# Fitting a minibinder to an AbiEii/AbiGii toxin

A glutamate on one of the target's helices marks this site, which also takes in a pair of phenylalanines, an exposed strand and a methionine-bearing stretch. The target is a nucleotidyl transferase of the AbiEii/AbiGii toxin family, from Pseudomonadota, and the binder has 89 residues.

Target sequence: MKIIRPYAADDYPDFFEDPDTSVIVLSARRTFWEKATALHAEAHRPAESQTPQYFSRHYYDLAMLLDTDEGNAAATDFDLLAQVAQHKTAFFRSGWASYDTAKPGSLRLMPDEARIKDLRADYRAMAPMMFDENPPSFDKLLAKIAVLQEAINR

Starting binder: SIKNDRRLLEKLLKSKYISDDEKEKIRRALDILDNSDEKNKKARKRFQILFLHLLSNFLFVHRVGGGLVFSIIFDDNDDDDDIFIVIVR

Here is the predicted structure of the unmutated complex.
């Protein structure tokens, strides 16, 4: 397992001259909605289909982004949500993912009740891959995400 | 660059941490490059959008001390000396 540490642009001047270095810049606001729309798609997964291994990471990732200024700013940027959802509809063949309902009023971040036990177990299995030495419980993550979902859908 | 973005996706296709469903999405993105002329700006833009969706989906957010650190997981047996630096702003 290799970890690629992110940097701010102003921390980066010496690396720009290395010919073997790839630099990829991601928007925190876009990452927020990429994670949120992944949760929305999962909430619509057919009952017979299994949640992918380590999918529980998205609940942790979204909850941690909510502790940042960029995440809080993203949470009210519904134009960006619409853009992300429209792109995912266009490029992915998951008809069940319901990206056309990933908008204020109908966004689903909370998992189906029937899946919570498996997601909690998956989250526990992620512990070896986490740098967080004291991660919140999965139930604490869901409590935080429920508040966000209600705010977006009011 | 598109060459480096392709190489990252190809490494993720080999990962045991990526589900078959996620690998299908990666293959679909790579097919856009393989089935298009290098001068096709529309196909290149489609690939770039898909690459950002996929990378964000495979990005792990880690809380360390008072800040966040980001990672992408590759298999431990990779001997590749390429360096990928991800900046989240």
């Amino acid at each position: 397992m290799k970890i690629i540490r992110p940097y701010a642009a102003d921390d980066y001047p010496d690396f720009f001259e290395d010919p073997d270095t790839s630099v990829i810049v991601l928007s925190a606001r876009r990452t927020f909605w990429e994670k949120a729309t992944a949760l929305h798609a999962e909430a619509h997964r057919p009952a017979e289909s299994q949640t992918p291994q380590y999918f529980s990471r998205h609940y942790y990732d979204l909850a941690m982004l909510l502790d940042t200024d960029e995440g809080n700013a993203a949470a009210t940027d519904f134009d960006l949500l619409a853009q992300v959802a429209q792109h995912k509809t266009a490029f992915f063949r998951s008809g069940w993912a319901s990206y056309d309902t990933a908008k204020p009023g109908s966004l689903r971040l909370m998992p189906d009740e029937a899946r919570i036990k498996d997601l909690r177990a998956d989250y526990r299995a992620m512990a070896p891959m986490m740098f967080d030495e004291n991660p919140p419980s999965f139930d604490k993550l869901l409590a935080k995400i429920a508040v966000l979902q209600e705010a977006i859908n009011r | 660059s598109i060459k480096n973005d392709r190489r990252l996706l190809e490494k993720l296709l080999k990962s045991k941490y990526i589900s078959d469903d996620e690998k299908e999405k990666i293959r679909r993105a790579l097919d856009i490059l393989d089935n298009s002329d290098e001068k096709n700006k529309k196909a290149r833009k489609r690939f770039q959008i898909l690459f950002l969706h996929l990378l964000s989906n495979f990005l792990f957010v880690h809380r360390v001390g008072g800040g966040l650190v980001f990672s992408i997981i590759f298999d431990d047996n990779d001997d590749d000396d390429d360096i990928f630096i991800v900046i989240v702003r």

All structures and binding changes here are predictions, not measurements. Each trial alters the running best, initially the starting binder.

## The third helix and its neighbours

What happens when the binder's His53 goes to Ser? The replacement is predicted to improve binding greatly, and it carries forward. Histidine, in the third helix, hydrogen bonds to the target's Glu34 and presses against Val84, His87 and Phe92. Serine keeps only the hydrogen bond, while the binder's Arg28 and Ile32 now reach the target's Phe91. A smaller polar side chain may let the helices settle more comfortably.

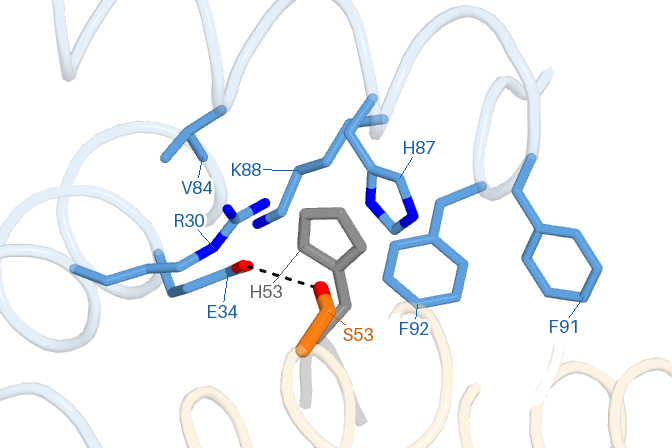
His53 to Ser near the target's Glu34, His87 and Phe92, with the old side chain gray, the new one orange and target residues blue. Only one of the repeated predictions is pictured each time, with dashes for its possible hydrogen bonds; the description keeps to bonds found in a majority of the models.

What about Leu52 to Ala, next door? Computed binding goes down. Leucine rests against the target's Leu26, which alanine hardly reaches, so the likely cost is lost hydrophobic contact.

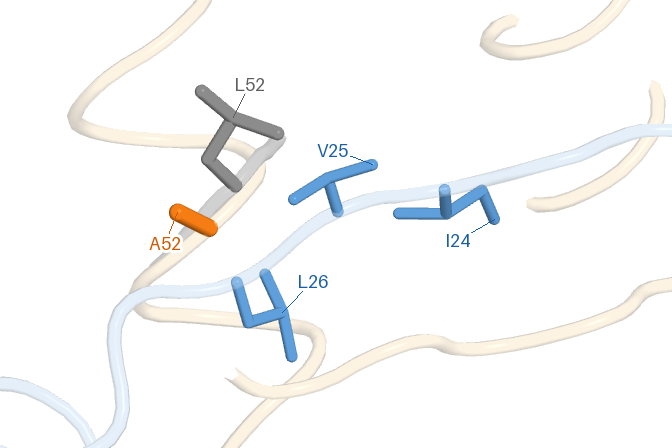
Leu52 to Ala beside the target's Ile24, Val25 and Leu26.

## The strands and flanking helices

How do Phe60 to Leu and Val88 to Arg fare together? They come out far behind in the prediction. Leucine retains the first strand's contacts with the target's Arg57 and Met129. In the third strand, arginine trades valine's packing on the target's Leu26 and Ala28 for backbone hydrogen bonds and contact with Val25. The binder's Asp21 also loses its salt bridge to the target's Arg45, but neither replacement can be singled out.

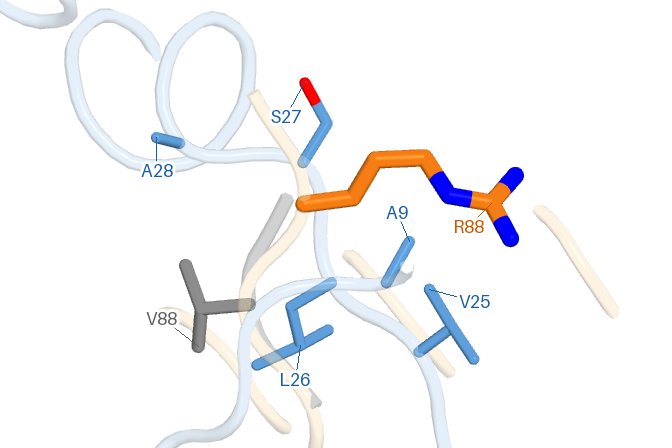
Val88 to Arg near the target's Val25, Leu26 and Ala28.

And Ile32 to Tyr with Leu68 to Val? The modelled interface deteriorates. Tyrosine still meets the target's Phe91, but the shorter valine, in the second strand, touches Thr68 without reaching Met64. The binder's Arg63 also loses its salt bridge to the target's Asp132; either loss could contribute.

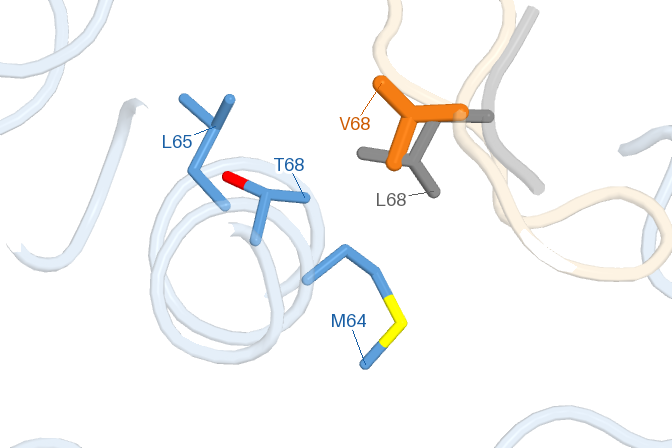
Leu68 to Val near the target's Met64, Leu65 and Thr68.

What does Arg63 to His do? It is expected to reduce affinity sharply. From the first strand, arginine pairs with the target's Asp132, hydrogen bonds to Tyr60 and the Asn134 backbone, and lies against Met64. Histidine keeps only Met64, probably because it is shorter and mostly uncharged.

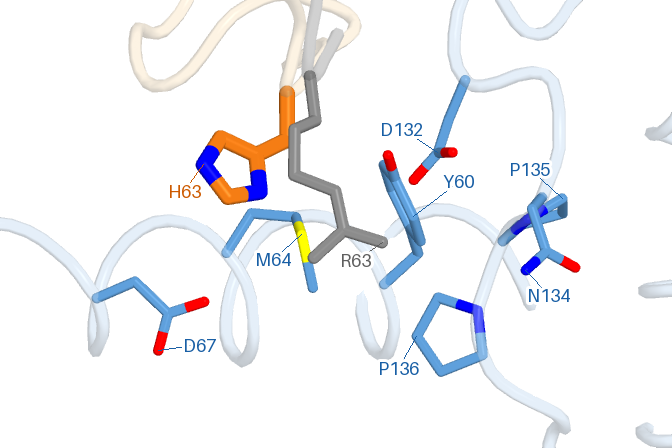
Arg63 to His among the target's Tyr60, Met64, Asp132 and Asn134.

Where do Leu59 to Thr and Ile83 to Glu lead? The pair is predicted to impair binding. Threonine, in the loop after the third helix, preserves a backbone hydrogen bond to the target's Lys35 but gives up Leu26. Glu83 gains a backbone bond to the target's Ser22. Thinner hydrophobic cover is a plausible cause, as the binder's Leu55 also leaves Leu26.

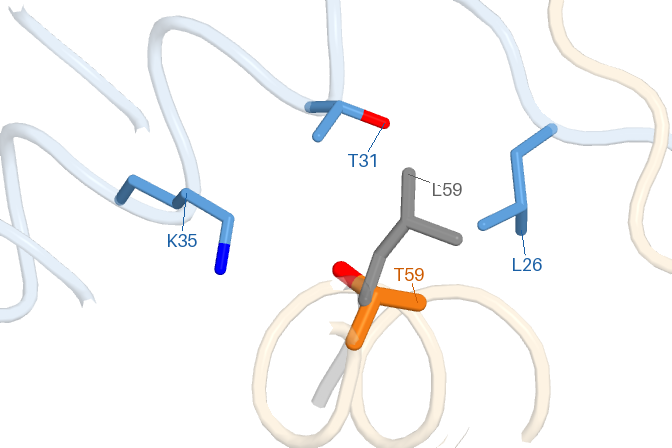
Leu59 to Thr near the target's Leu26, Thr31 and Lys35.

What if Arg63 goes to Ala? Computed binding falls steeply. Alanine only grazes the target's Tyr60, Met64 and Asp132. Together with the histidine result, this suggests the position needs arginine's reach and charge.

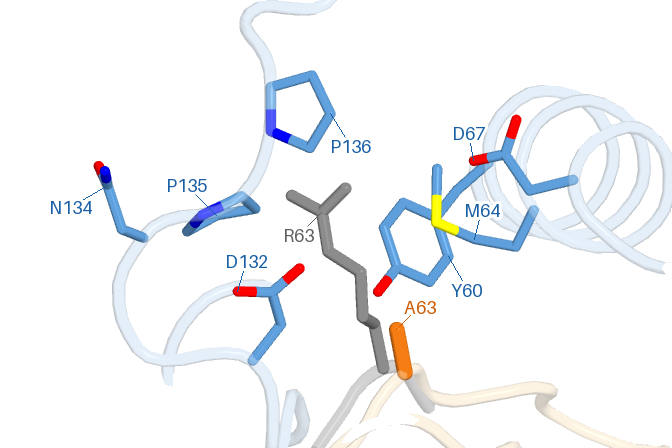
Arg63 to Ala among the target's Tyr60, Met64 and Asp132.

How does the binder take Lys25 to Asp with Ile49 to Thr? It comes out behind in the prediction. Aspartate, in the second helix, still touches the target's Phe92, while threonine in the third largely loses isoleucine's contact with His87. Reduced packing or the reversed charge could be responsible.

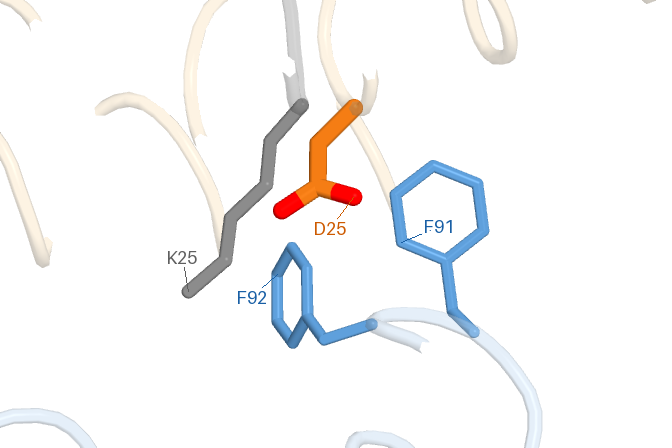
Lys25 to Asp beside the target's Phe91 and Phe92.

## The loops and helices around the target's Met129

What comes of Phe58 to Ile and Ile73 to Trp? The modelled interface improves, and both join the running best. Phenylalanine, ending the third helix, scarcely meets the target, whereas Ile58 makes a backbone hydrogen bond to its Arg57. Loop residue Ile73 has no stable contact, but the larger tryptophan lies against the target's Met129, a favorable pairing of ring and sulfur. The credit cannot be divided.

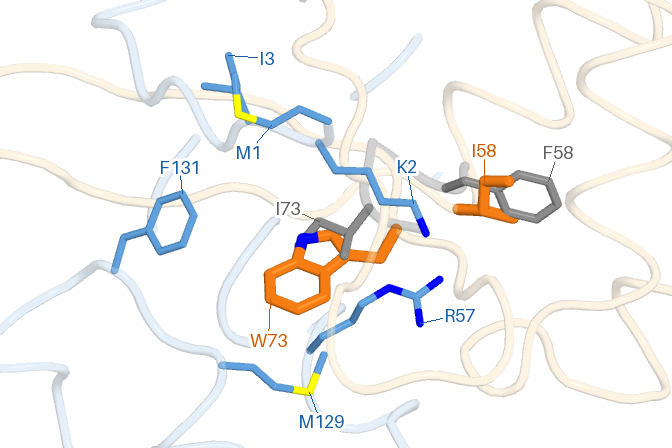
Ile73 to Trp and Phe58 to Ile, with the target's Met1, Arg57, Met129 and Phe131.

Then what of Asp21 to Glu and Trp73 to Tyr? They are expected to enhance affinity, and both are kept. The longer glutamate, in the second helix, holds the salt bridge to the target's Arg45 and adds contact with Pro52. Tyrosine touches both Met1 and Met129 of the target and hydrogen bonds to the Met129 backbone. Either could account for the gain.

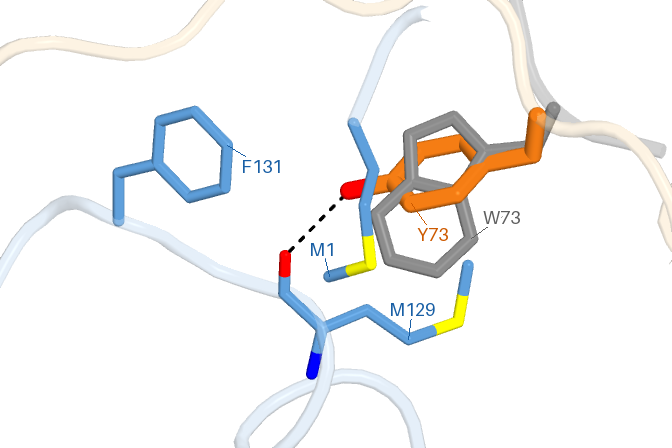
Trp73 to Tyr near the target's Met1, Met129 and Phe131.

## The helical face and the strand edge

Do Lys25 to Arg and Lys45 to Glu make a difference? Computed binding barely moves, so the running best stands. Arginine lies on the target's Phe92 as lysine does, and binder position 45 has no lasting contact with either charge.

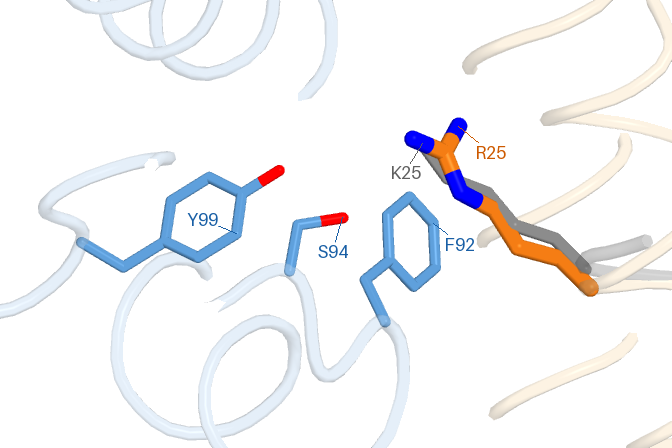
Lys25 to Arg near the target's Phe92, Ser94 and Tyr99.

What about Gln48 to Arg? The prediction is essentially level, and glutamine stays. Neither side chain at this third-helix position steadily engages the target, which probably explains the indifference.

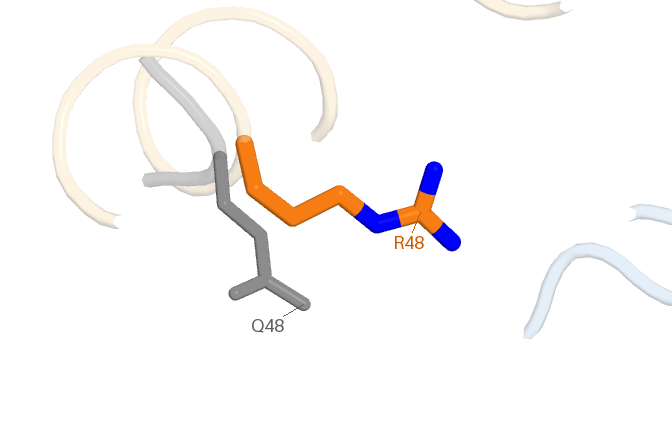
Gln48 to Arg, with no target residue close enough to draw.

What follows from Asn57 to His? It is predicted to impair binding severely. The binder's asparagine hydrogen bonds to the target's Glu34 and Lys88, with backbone bonds to Lys35 and Arg57. The variant cannot be placed reliably on the target. An amide can donate and accept hydrogen bonds in little space, and a bulkier ring may not fit this network.

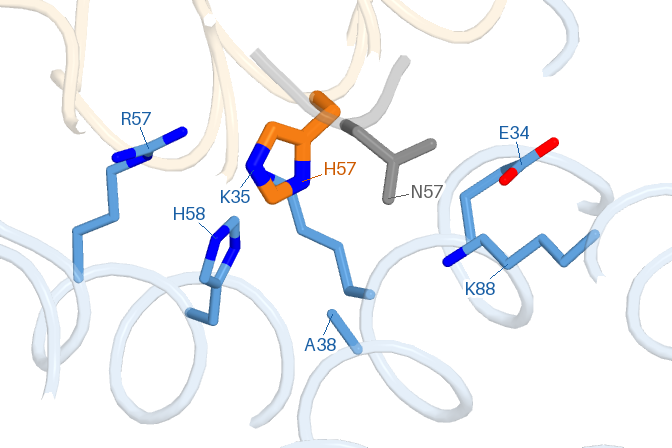
Asn57 to His, laid onto the earlier pose, among the target's Glu34, Lys35, Arg57 and Lys88.

And Ile83 to Leu with Ile85 to Val? Predicted affinity is about unchanged, and neither is adopted. The isoleucines make backbone bonds to the target strand at Ser22 and Ile24. In the variant, Leu83 instead meets the target's Ile3 and Phe131, and Val85 just brushes Arg5. The contacts do not explain why such a shift matters so little.

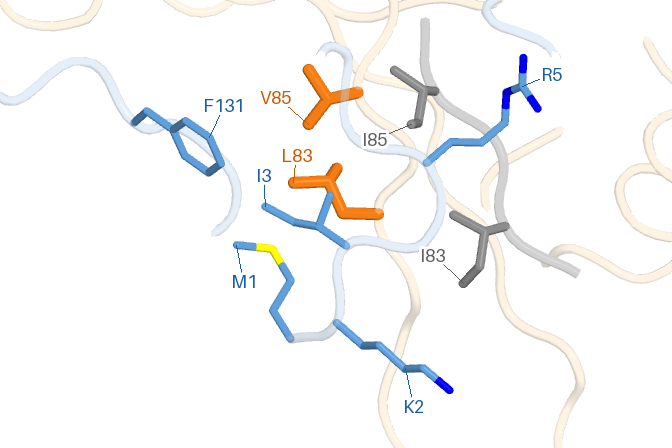
Ile85 to Val and Ile83 to Leu, with the old binder laid onto the new pose, near the target's Ile3, Arg5 and Phe131.

How do Ser56 to Met and His62 to Ala turn out? Computed binding goes down. Methionine, in the third helix, adds contact with the target's Leu26 and Arg30 but forfeits serine's hydrogen bond to Thr31. Alanine still touches the target's Phe131. The lost bond or crowding may matter, though the pairing leaves this open.

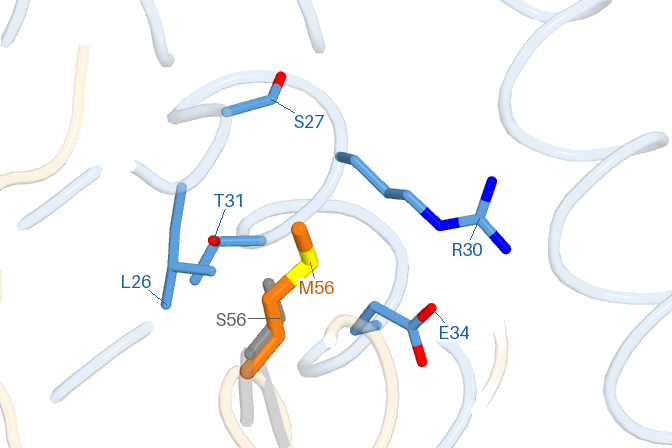
Ser56 to Met near the target's Leu26, Arg30, Thr31 and Glu34.

What do Leu54 to Tyr and Ser71 to Asp bring? The modelled interface deteriorates badly. In the running best, Leu54 contacts the target's Phe92 and Ser71 its Met1; the variant finds no dependable pose. Added bulk or a charge among hydrophobic neighbours could be the cause.

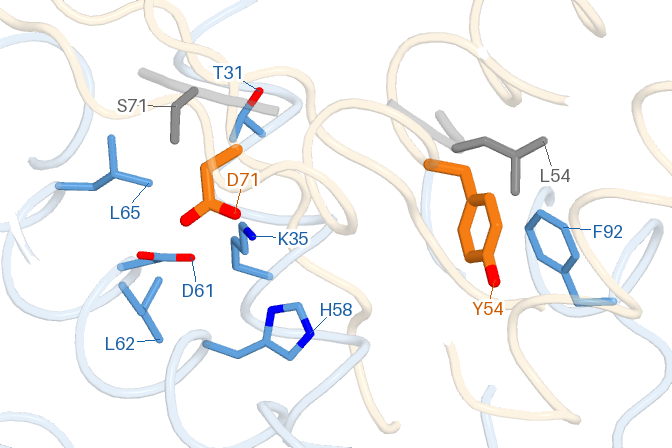
Ser71 to Asp and Leu54 to Tyr, laid onto the earlier pose, with the target's Asp61, Leu65 and Phe92.

What does Lys25 to Arg do alone? Predicted binding holds steady, and lysine remains. Both long, positive side chains rest on the target's Phe92 and appear interchangeable.

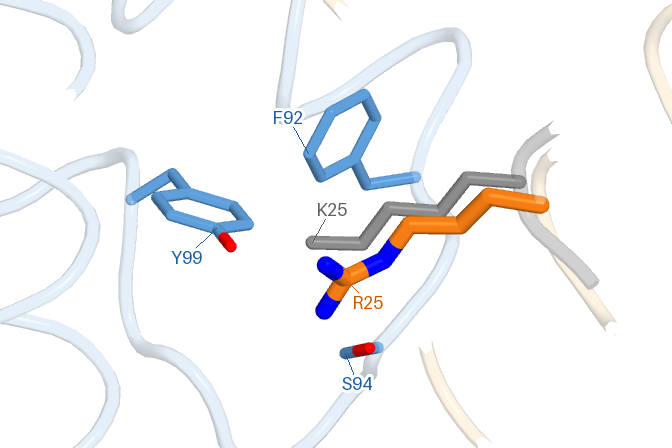
Lys25 to Arg alone, beside the target's Phe92, Ser94 and Tyr99.

What happens with Glu21 to Leu and Ser53 to Leu? The pair comes out far behind in the prediction, with no trustworthy placement. Leucine can form neither Glu21's salt bridge to the target's Arg45 nor Ser53's hydrogen bond to its Glu34. Position 53 may also be too tight, as the histidine comparison suggests, but the effects are not separated.

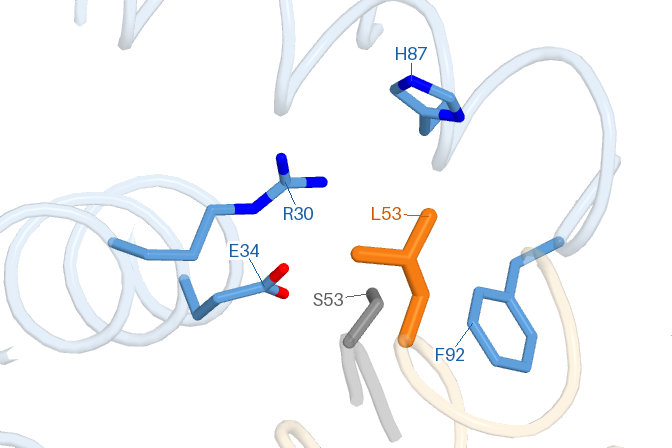
Ser53 to Leu near the target's Arg30, Glu34, His87 and Phe92.

## The whole interface

The best design carries Asp21 to Glu, His53 to Ser, Phe58 to Ile and Ile73 to Tyr. It comes out far ahead of the start in the prediction, with a confidently modelled interface.

Final binder: SIKNDRRLLEKLLKSKYISDEEKEKIRRALDILDNSDEKNKKARKRFQILFLSLLSNILFVHRVGGGLVFSIYFDDNDDDDDIFIVIVR

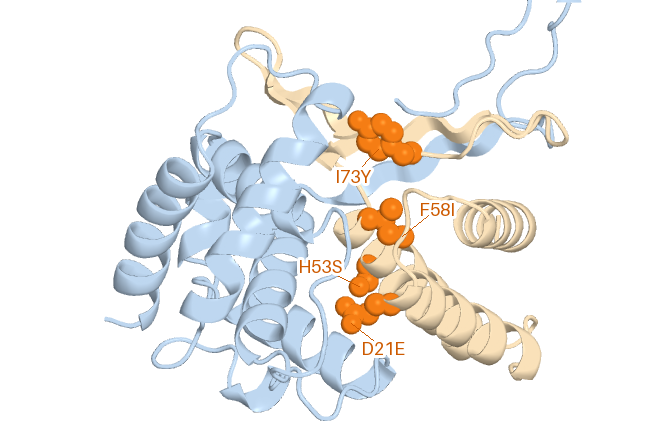
The final complex, with the target pale blue, the binder pale orange and side chains that differ from the start as orange spheres.

The predictions favor compact polar side chains facing the target's Glu34: serine at binder position 53 and asparagine at 57. They also favor arginine at 63, reaching the target's Asp132, and leucine at 52, covering its Leu26. The binder's third strand pairs with the target's strand from Ser22 to Ala28.

Paired replacements give softer support to an acid at binder position 21 for the target's Arg45, an aromatic at 73 for its Met129, and isoleucine at 58. Binder positions 45 and 48 seem tolerant, and 25 accepts lysine or arginine. The predictions argue against shortening Arg63, trimming the binder's hydrophobic contacts, or putting bulky side chains beside the target's Glu34.